# An antibody Fv against a zinc ribbon domain-containing protein

The target, a zinc ribbon domain-containing protein: MTEGTRFKVYCSQCREKVELPAPEFRLALGASRERTFYSFTCPACGASVRKIAGEKIVAALTAAGVHTMRLLPVDG

The starting Fv, numbered sequentially along each chain: VH: EVQLLESGGGLVQPGGSLRLSCAASGFTLDDYLMNWVRQAPGKGLEWVSSIKPSGDKTYYADSLKGRFTISRDNSKNTLYLQMNSLRAEDTAVYYCARLVSIRSPIWGQGTLVTVSS VL: QSVLTQPPSASGTPGQRVTISCTGTSSNIGSNSYVSWYQQLPGTAPKLLIYGNSQRASGVPNRFSGSKSGTSASLAISGLRSEDFADYYCGTFDKSLSGTVFGGGTRLEIK

Predicted starting complex, target first:
Amino acid sequence: MTEGTRFKVYCSQCREKVELPAPEFRLALGASRERTFYSFTCPACGASVRKIAGEKIVAALTAAGVHTMRLLPVDG
Amino acid sequence: EVQLLESGGGLVQPGGSLRLSCAASGFTLDDYLMNWVRQAPGKGLEWVSSIKPSGDKTYYADSLKGRFTISRDNSKNTLYLQMNSLRAEDTAVYYCARLVSIRSPIWGQGTLVTVSS
Amino acid sequence: QSVLTQPPSASGTPGQRVTISCTGTSSNIGSNSYVSWYQQLPGTAPKLLIYGNSQRASGVPNRFSGSKSGTSASLAISGLRSEDFADYYCGTFDKSLSGTVFGGGTRLEIK
């Protein structure tokens, strides 16, 4: 995938909407929805932003080829 | 595949002006906060200026005293630094850099500015 | 006048481990921004070692490692070698300046 697929996301740190191509995102797939999230670095304020990813967003990011990792349970 | 290439450095007399250019390839410059960083001979890294994505918000180190202007040209995917009223202390290698990204920082190779009589 | 504070020098002997500290504030290291580390060999341009607090840049051996805690970051170099003689800089985004701040550099000497 080229850098052509773009996503508009919200940075809660600086309260701005930003638009970034797929390589700027990471997707972490957990055992449940509450443990599945995507992340990016806000280009406006430099913050590392992580958000719970719903199934619709997971599908869109996966289809765009976003760098993805599977999370292991952390229960001890 | 991503690259930054600076140009426009050279020898200039005190009080003179130079315009530095930085051509970006492999990514869209306007998506990112972009930076100029400099290093004077024998000194450390010094942030000079940044420009926010999409908007034209610009920021400068206090040491510049309003003498430099960062800008960009979207149609050329190019970042600029206009340097006016140059002083000997501005002698440095100037780098453009994409430092705010989930991916690794990208630096240009640098362009030397020498301010001397 | 560096916003980030590093010791001006450090030293070690071949094979030892050394750490270089980088102390900032809540507006930079203490925020959600990522720390990078750079190596500058004498007479050369700076080279990226670490980004994202702890991610090694391409080609950087695993004896270099980075970490971040609170308002401080640390670069650790194990198995010291004579070619590690260099200046080392930390850098990160500062929210109050809306720009990247750097440490003053640490000169590492190998005895």

Every structure and binding outcome here came from computation rather than experiment.

## The contacts along target P43–S48 and around E24

The first variant carried heavy-chain L33→V/K52→W, and predicted binding was greatly diminished. Heavy-chain L33 had grazed target P43 and A44, and heavy-chain K52 had grazed A44. A bulky indole may fit poorly there, but the variant could not be placed reliably.

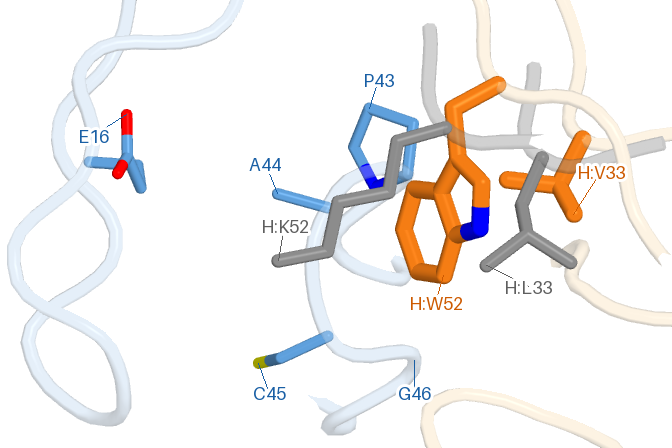
Heavy-chain L33→V/K52→W near target E16 and P43–G46, with old side chains gray, new ones orange and target residues blue. Throughout, dashed lines are the polar contacts of just the one model drawn; the text goes by what most predictions agree on, which may be fewer bonds.

Introduced into the starting design, heavy-chain Y32→D/light-chain S33→N was a major predicted setback. The tyrosine had hydrogen-bonded to target E24 and lain against it, while the serine only brushed target G46. No dependable pose emerged, though an aspartate beside E24 would plausibly be repelled.

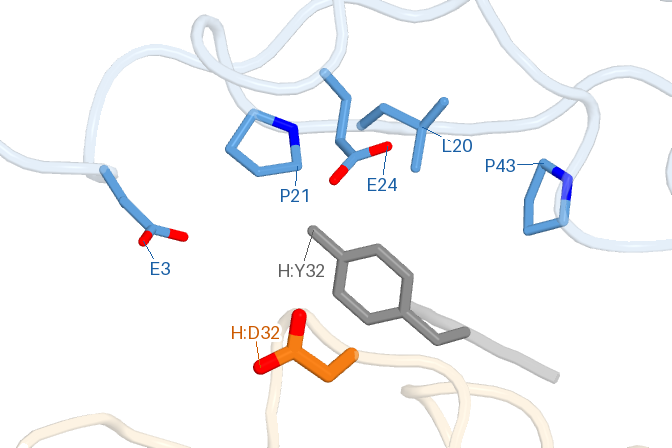
Heavy-chain Y32→D near target P21 and E24, with the variant laid onto the earlier design's pose.

With heavy-chain G26→S/light-chain F93→Y, the modelled association improved. The serine only skimmed target M1 and E3, and the tyrosine covered target C45 and G46 as phenylalanine had. Heavy-chain K52 gained a hydrogen bond to the target A44 backbone, while some nearby packing went. These contacts offered no clear explanation, but both mutations were carried forward.

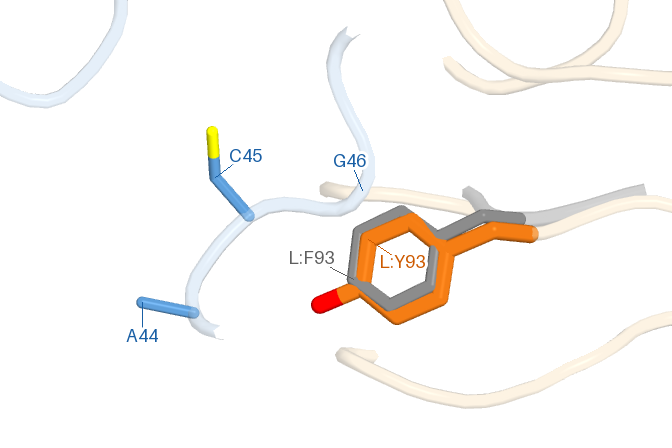
Light-chain F93→Y beside target A44, C45 and G46.

As for heavy-chain R103→K/light-chain Y34→T, it was predicted to bind more loosely than the best design so far. Arginine had formed salt bridges with target E3 and E24 and rested on P23; lysine kept only the E24 bridge. Threonine lost the tyrosine's hydrogen bond and packing at target S48. Either loss could have mattered.

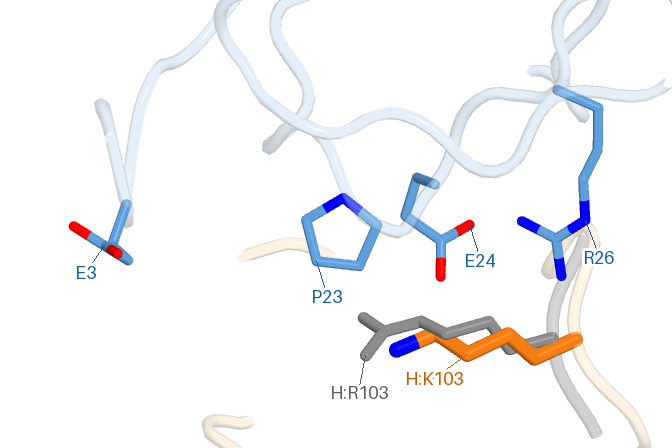
Heavy-chain R103→K among target E3, P23, E24 and R26.

Next came heavy-chain L33→F/light-chain S33→T, and computed binding fell sharply. Phenylalanine packed against target P43 and A44, where leucine had only grazed P43, and threonine stayed marginal at target G46. Elsewhere, light-chain N32 traded packing for a hydrogen bond at target S48, and heavy-chain T28 lost its hydrogen bond to the target M1 backbone. The size of the drop was not evident from these contacts.

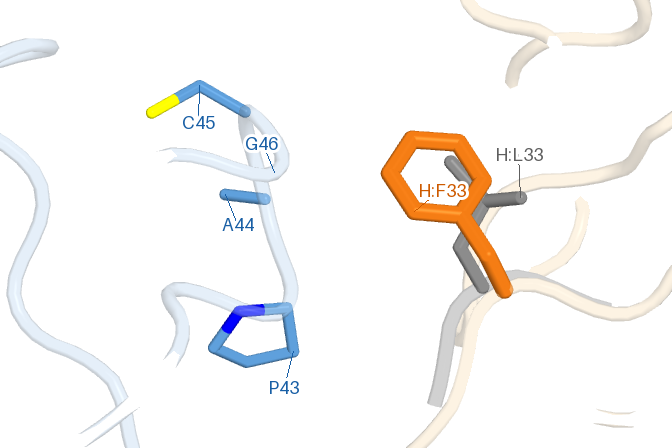
Heavy-chain L33→F beside target P43–G46.

Heavy-chain Y32→I/light-chain S33→E was a large setback in the prediction, leaving no trustworthy pose. Isoleucine could offer target E24 neither a ring nor a hydroxyl, although the new charge near target G46 may also have contributed.

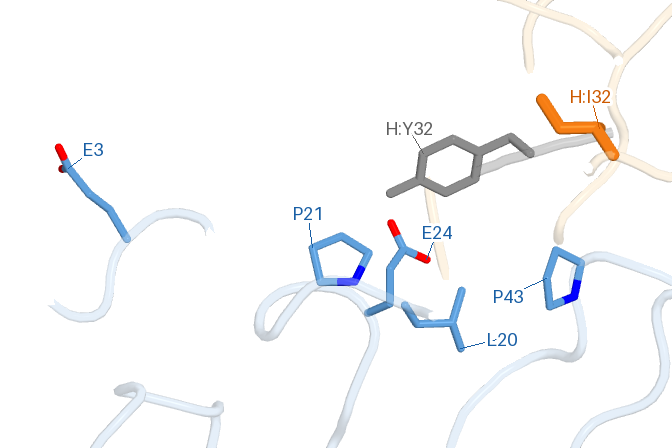
Heavy-chain Y32→I near target P21, E24 and P43.

With light-chain Y34→N/Y93→F, the predicted association strengthened. Asparagine gave up the ring's packing on target S48 but hydrogen-bonded to both T41 and S48, suggesting that a compact amide suited these hydroxyl-bearing strand residues. The restored phenylalanine still covered target C45 and G46. Heavy-chain K52 and I102 lost their hydrogen bonds to target A44 and T41, respectively. This became the best design so far, retaining heavy-chain S26.

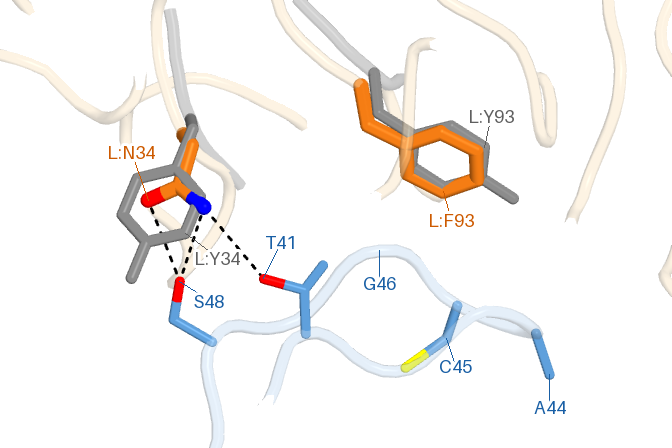
Light-chain Y34→N/Y93→F beside target T41, C45, G46 and S48.

## The heavy-chain edge by the target's N-terminus

Heavy-chain F27→Y/R98→S was examined next, and predicted binding was much weaker. The phenylalanine had lightly touched target M1 and E3, and the arginine target E24; neither replacement held a steady contact. Since contacts were gained elsewhere, the cost may have lain in how these residues supported the binder's loops.

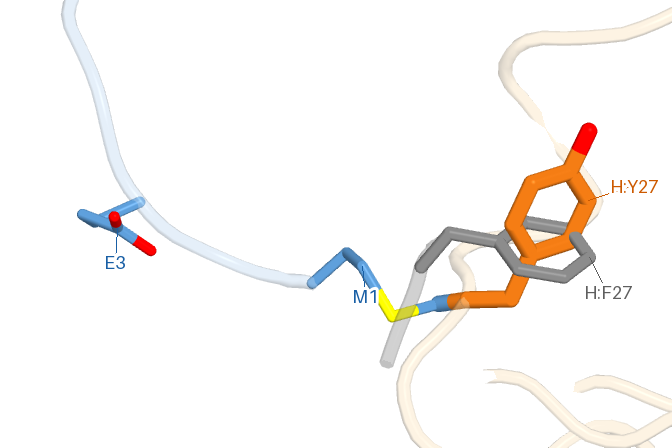
Heavy-chain F27→Y near target M1 and E3.

Introducing heavy-chain S26→L/F27→D set modelled binding back. Leucine merely brushed target M1, but aspartate put a negative charge beside target E3, which lost its salt bridge to heavy-chain R103. Repulsion at this acidic edge was a likely contributor.

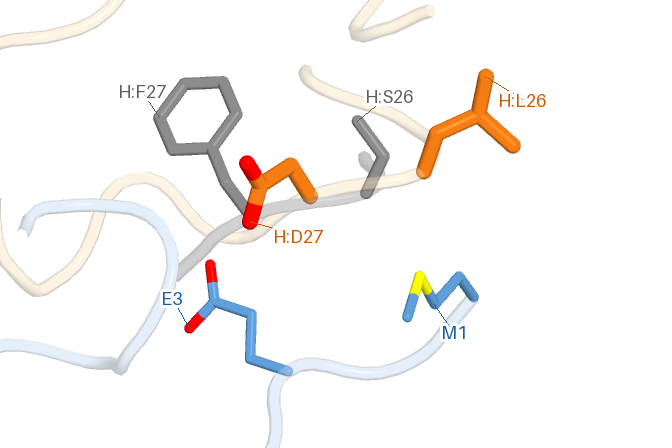
Heavy-chain S26→L/F27→D near target M1 and E3.

With heavy-chain D31→E/Y32→L, the computed association deteriorated badly. The longer glutamate lay against target P21 instead of pairing with R6, so preserving charge did not preserve the salt bridge. Leucine still packed against target E24 but could not hydrogen-bond to it, and heavy-chain R103 again let go of target E3.

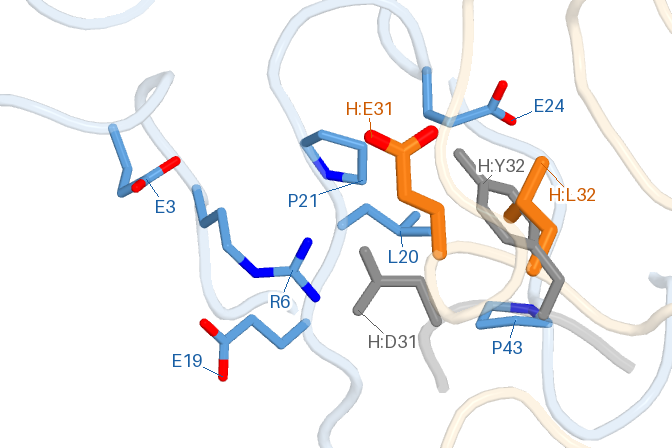
Heavy-chain D31→E/Y32→L near target R6, P21 and E24.

## The light-chain loops over target C45–S48

The heavy-chain K52→E/light-chain N32→E variant was predicted to bind far more loosely. The lysine had rested on target A44, and the asparagine had paired backbone to backbone with target S48. The binder now sat differently, with heavy-chain E52 against target Y10 and R15 and light-chain E32 against target A47. Those contacts apparently made a poor substitute.

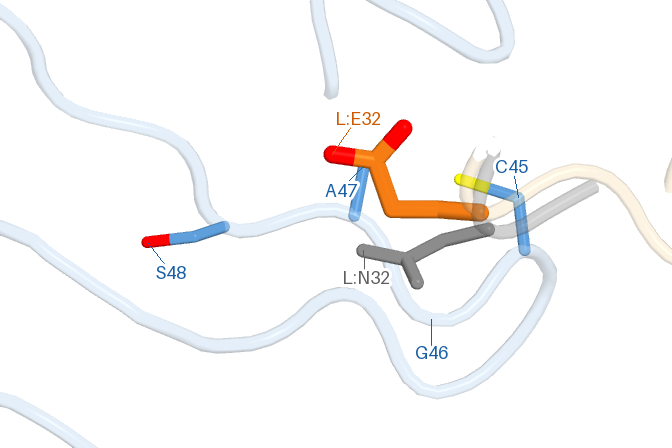
Light-chain N32→E near target C45–S48, with the earlier binder laid onto the variant's pose.

Heavy-chain Y32→Q/light-chain F93→W followed, and expected binding was greatly reduced. Tryptophan hydrogen-bonded to the target C45 backbone but kept packing only on G46. Glutamine scarcely reached target E24, and heavy-chain R103 lost target E3, which together may have outweighed the new bond.

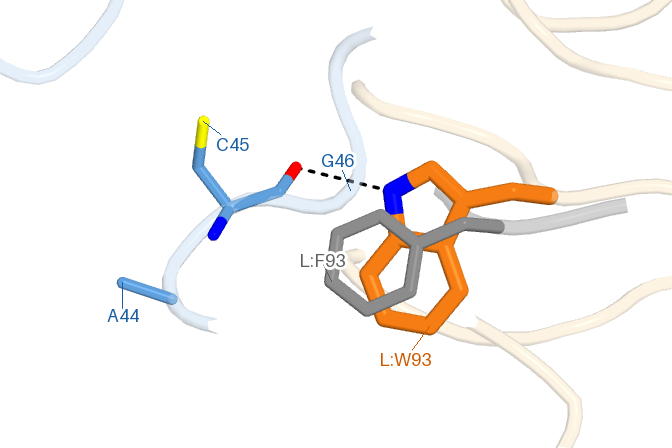
Light-chain F93→W beside target A44, C45 and G46.

## The charged surface at target E24, E3 and R6

Placed in the best design so far, heavy-chain Y32→L/S101→Q was a severe predicted setback. Both original side chains had hydrogen-bonded to target E24. Disturbing them together probably left that carboxylate poorly accommodated, though the pose was too uncertain to tell.

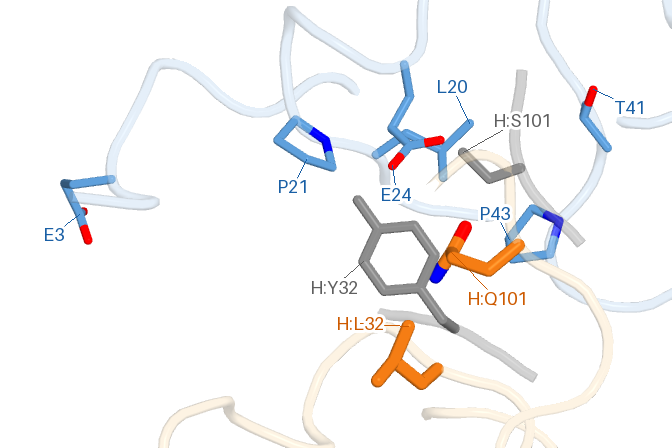
Heavy-chain Y32→L/S101→Q near target E24, T41 and P43.

With heavy-chain Y32→F/light-chain K95→R, the modelled association seemed to hold. Phenylalanine kept the packing on target E24 without the hydrogen bond. Arginine grazed target Q13, as lysine had, and also C45. This suggested that the ring mattered more than its hydroxyl, unless the arginine was compensating. Neither mutation was kept.

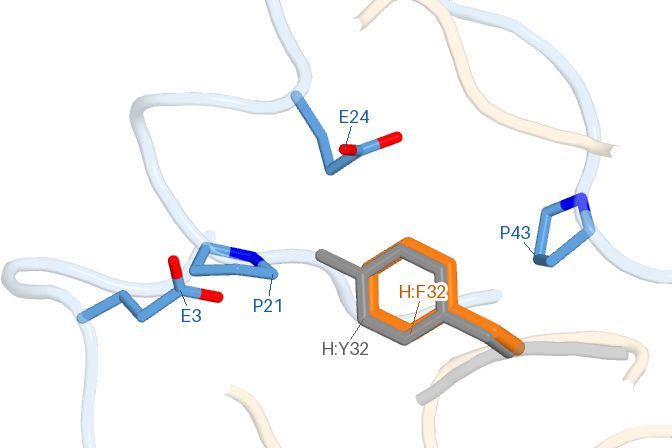
Heavy-chain Y32→F near target E3, P21, E24 and P43.

For heavy-chain D31→Q/light-chain N34→P, the prediction was looser binding. Glutamine lay against target R6 and P21 without a salt bridge, although heavy-chain D30 took over the pairing with R6. Proline lost the hydrogen bonds to target T41 and S48, perhaps the harder loss to absorb.

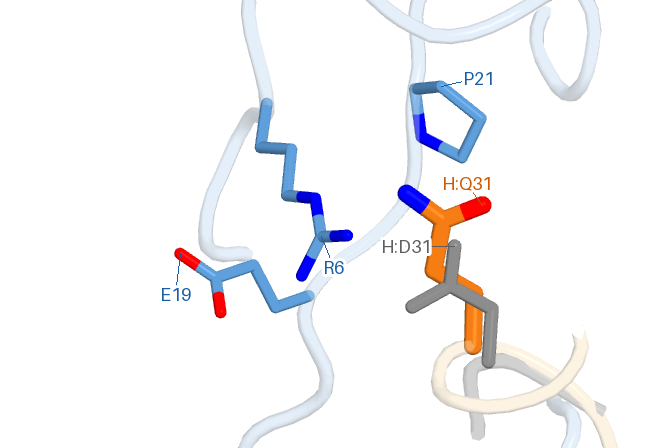
Heavy-chain D31→Q near target R6, E19 and P21.

When heavy-chain L33→T/R103→D was examined, computed binding dropped steeply. Threonine, like leucine, hardly touched target P43. Aspartate found a salt bridge to target R26 but gave up those to E3 and E24 and sat close to E24's negative charge, making the charge reversal the likelier cause.

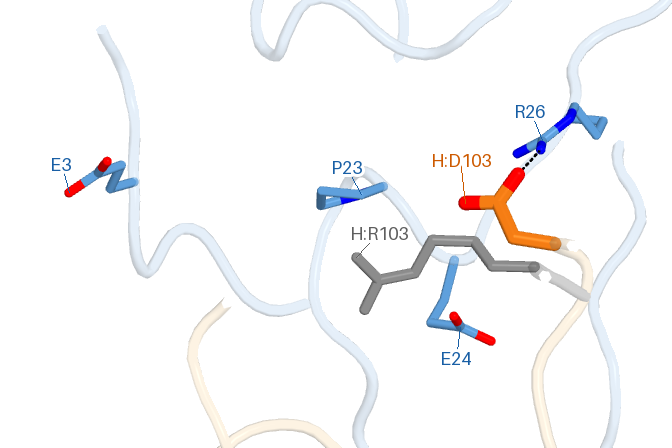
Heavy-chain R103→D among target E3, P23, E24 and R26.

## The interface as a whole

The best design overall differed from the start by heavy-chain G26→S/light-chain Y34→N. It had a confidently modelled interface and was predicted to bind far better.

Its sequence: VH: EVQLLESGGGLVQPGGSLRLSCAASSFTLDDYLMNWVRQAPGKGLEWVSSIKPSGDKTYYADSLKGRFTISRDNSKNTLYLQMNSLRAEDTAVYYCARLVSIRSPIWGQGTLVTVSS VL: QSVLTQPPSASGTPGQRVTISCTGTSSNIGSNSNVSWYQQLPGTAPKLLIYGNSQRASGVPNRFSGSKSGTSASLAISGLRSEDFADYYCGTFDKSLSGTVFGGGTRLEIK

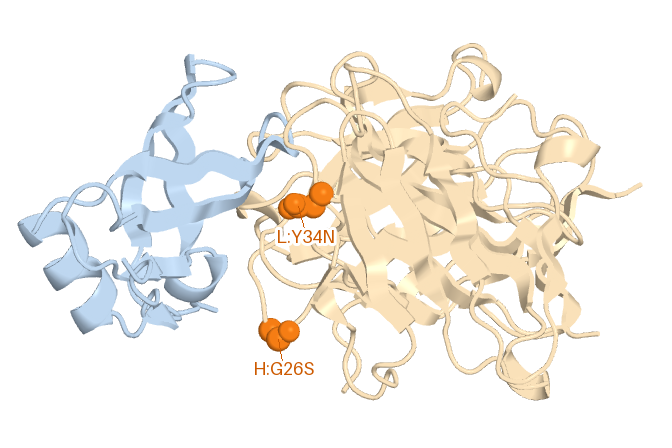
The whole final complex, with the target pale blue, the binder pale orange and side chains that differ from the start as orange spheres.

Around target E24, the predictions favored an aromatic ring at heavy-chain 32, a small hydrogen-bonding serine at heavy-chain 101, and arginine at heavy-chain 103, which also reached target E3. Heavy-chain I102, never mutated, packed against target E24, R26, S39 and F40, while the short acid heavy-chain D31 paired with target R6.

On the light chain, they favored N32 for backbone pairing with target S48, a compact amide at 34 for target T41 and S48, and phenylalanine or tyrosine at 93 over target C45 and G46.

They argued against acids near target E3 or E24, non-aromatic residues at heavy-chain 32, and treating lightly contacting heavy-chain residues such as F27, L33, K52 and R98 as free to change. Because every variant carried two mutations, each single-position preference remained an inference.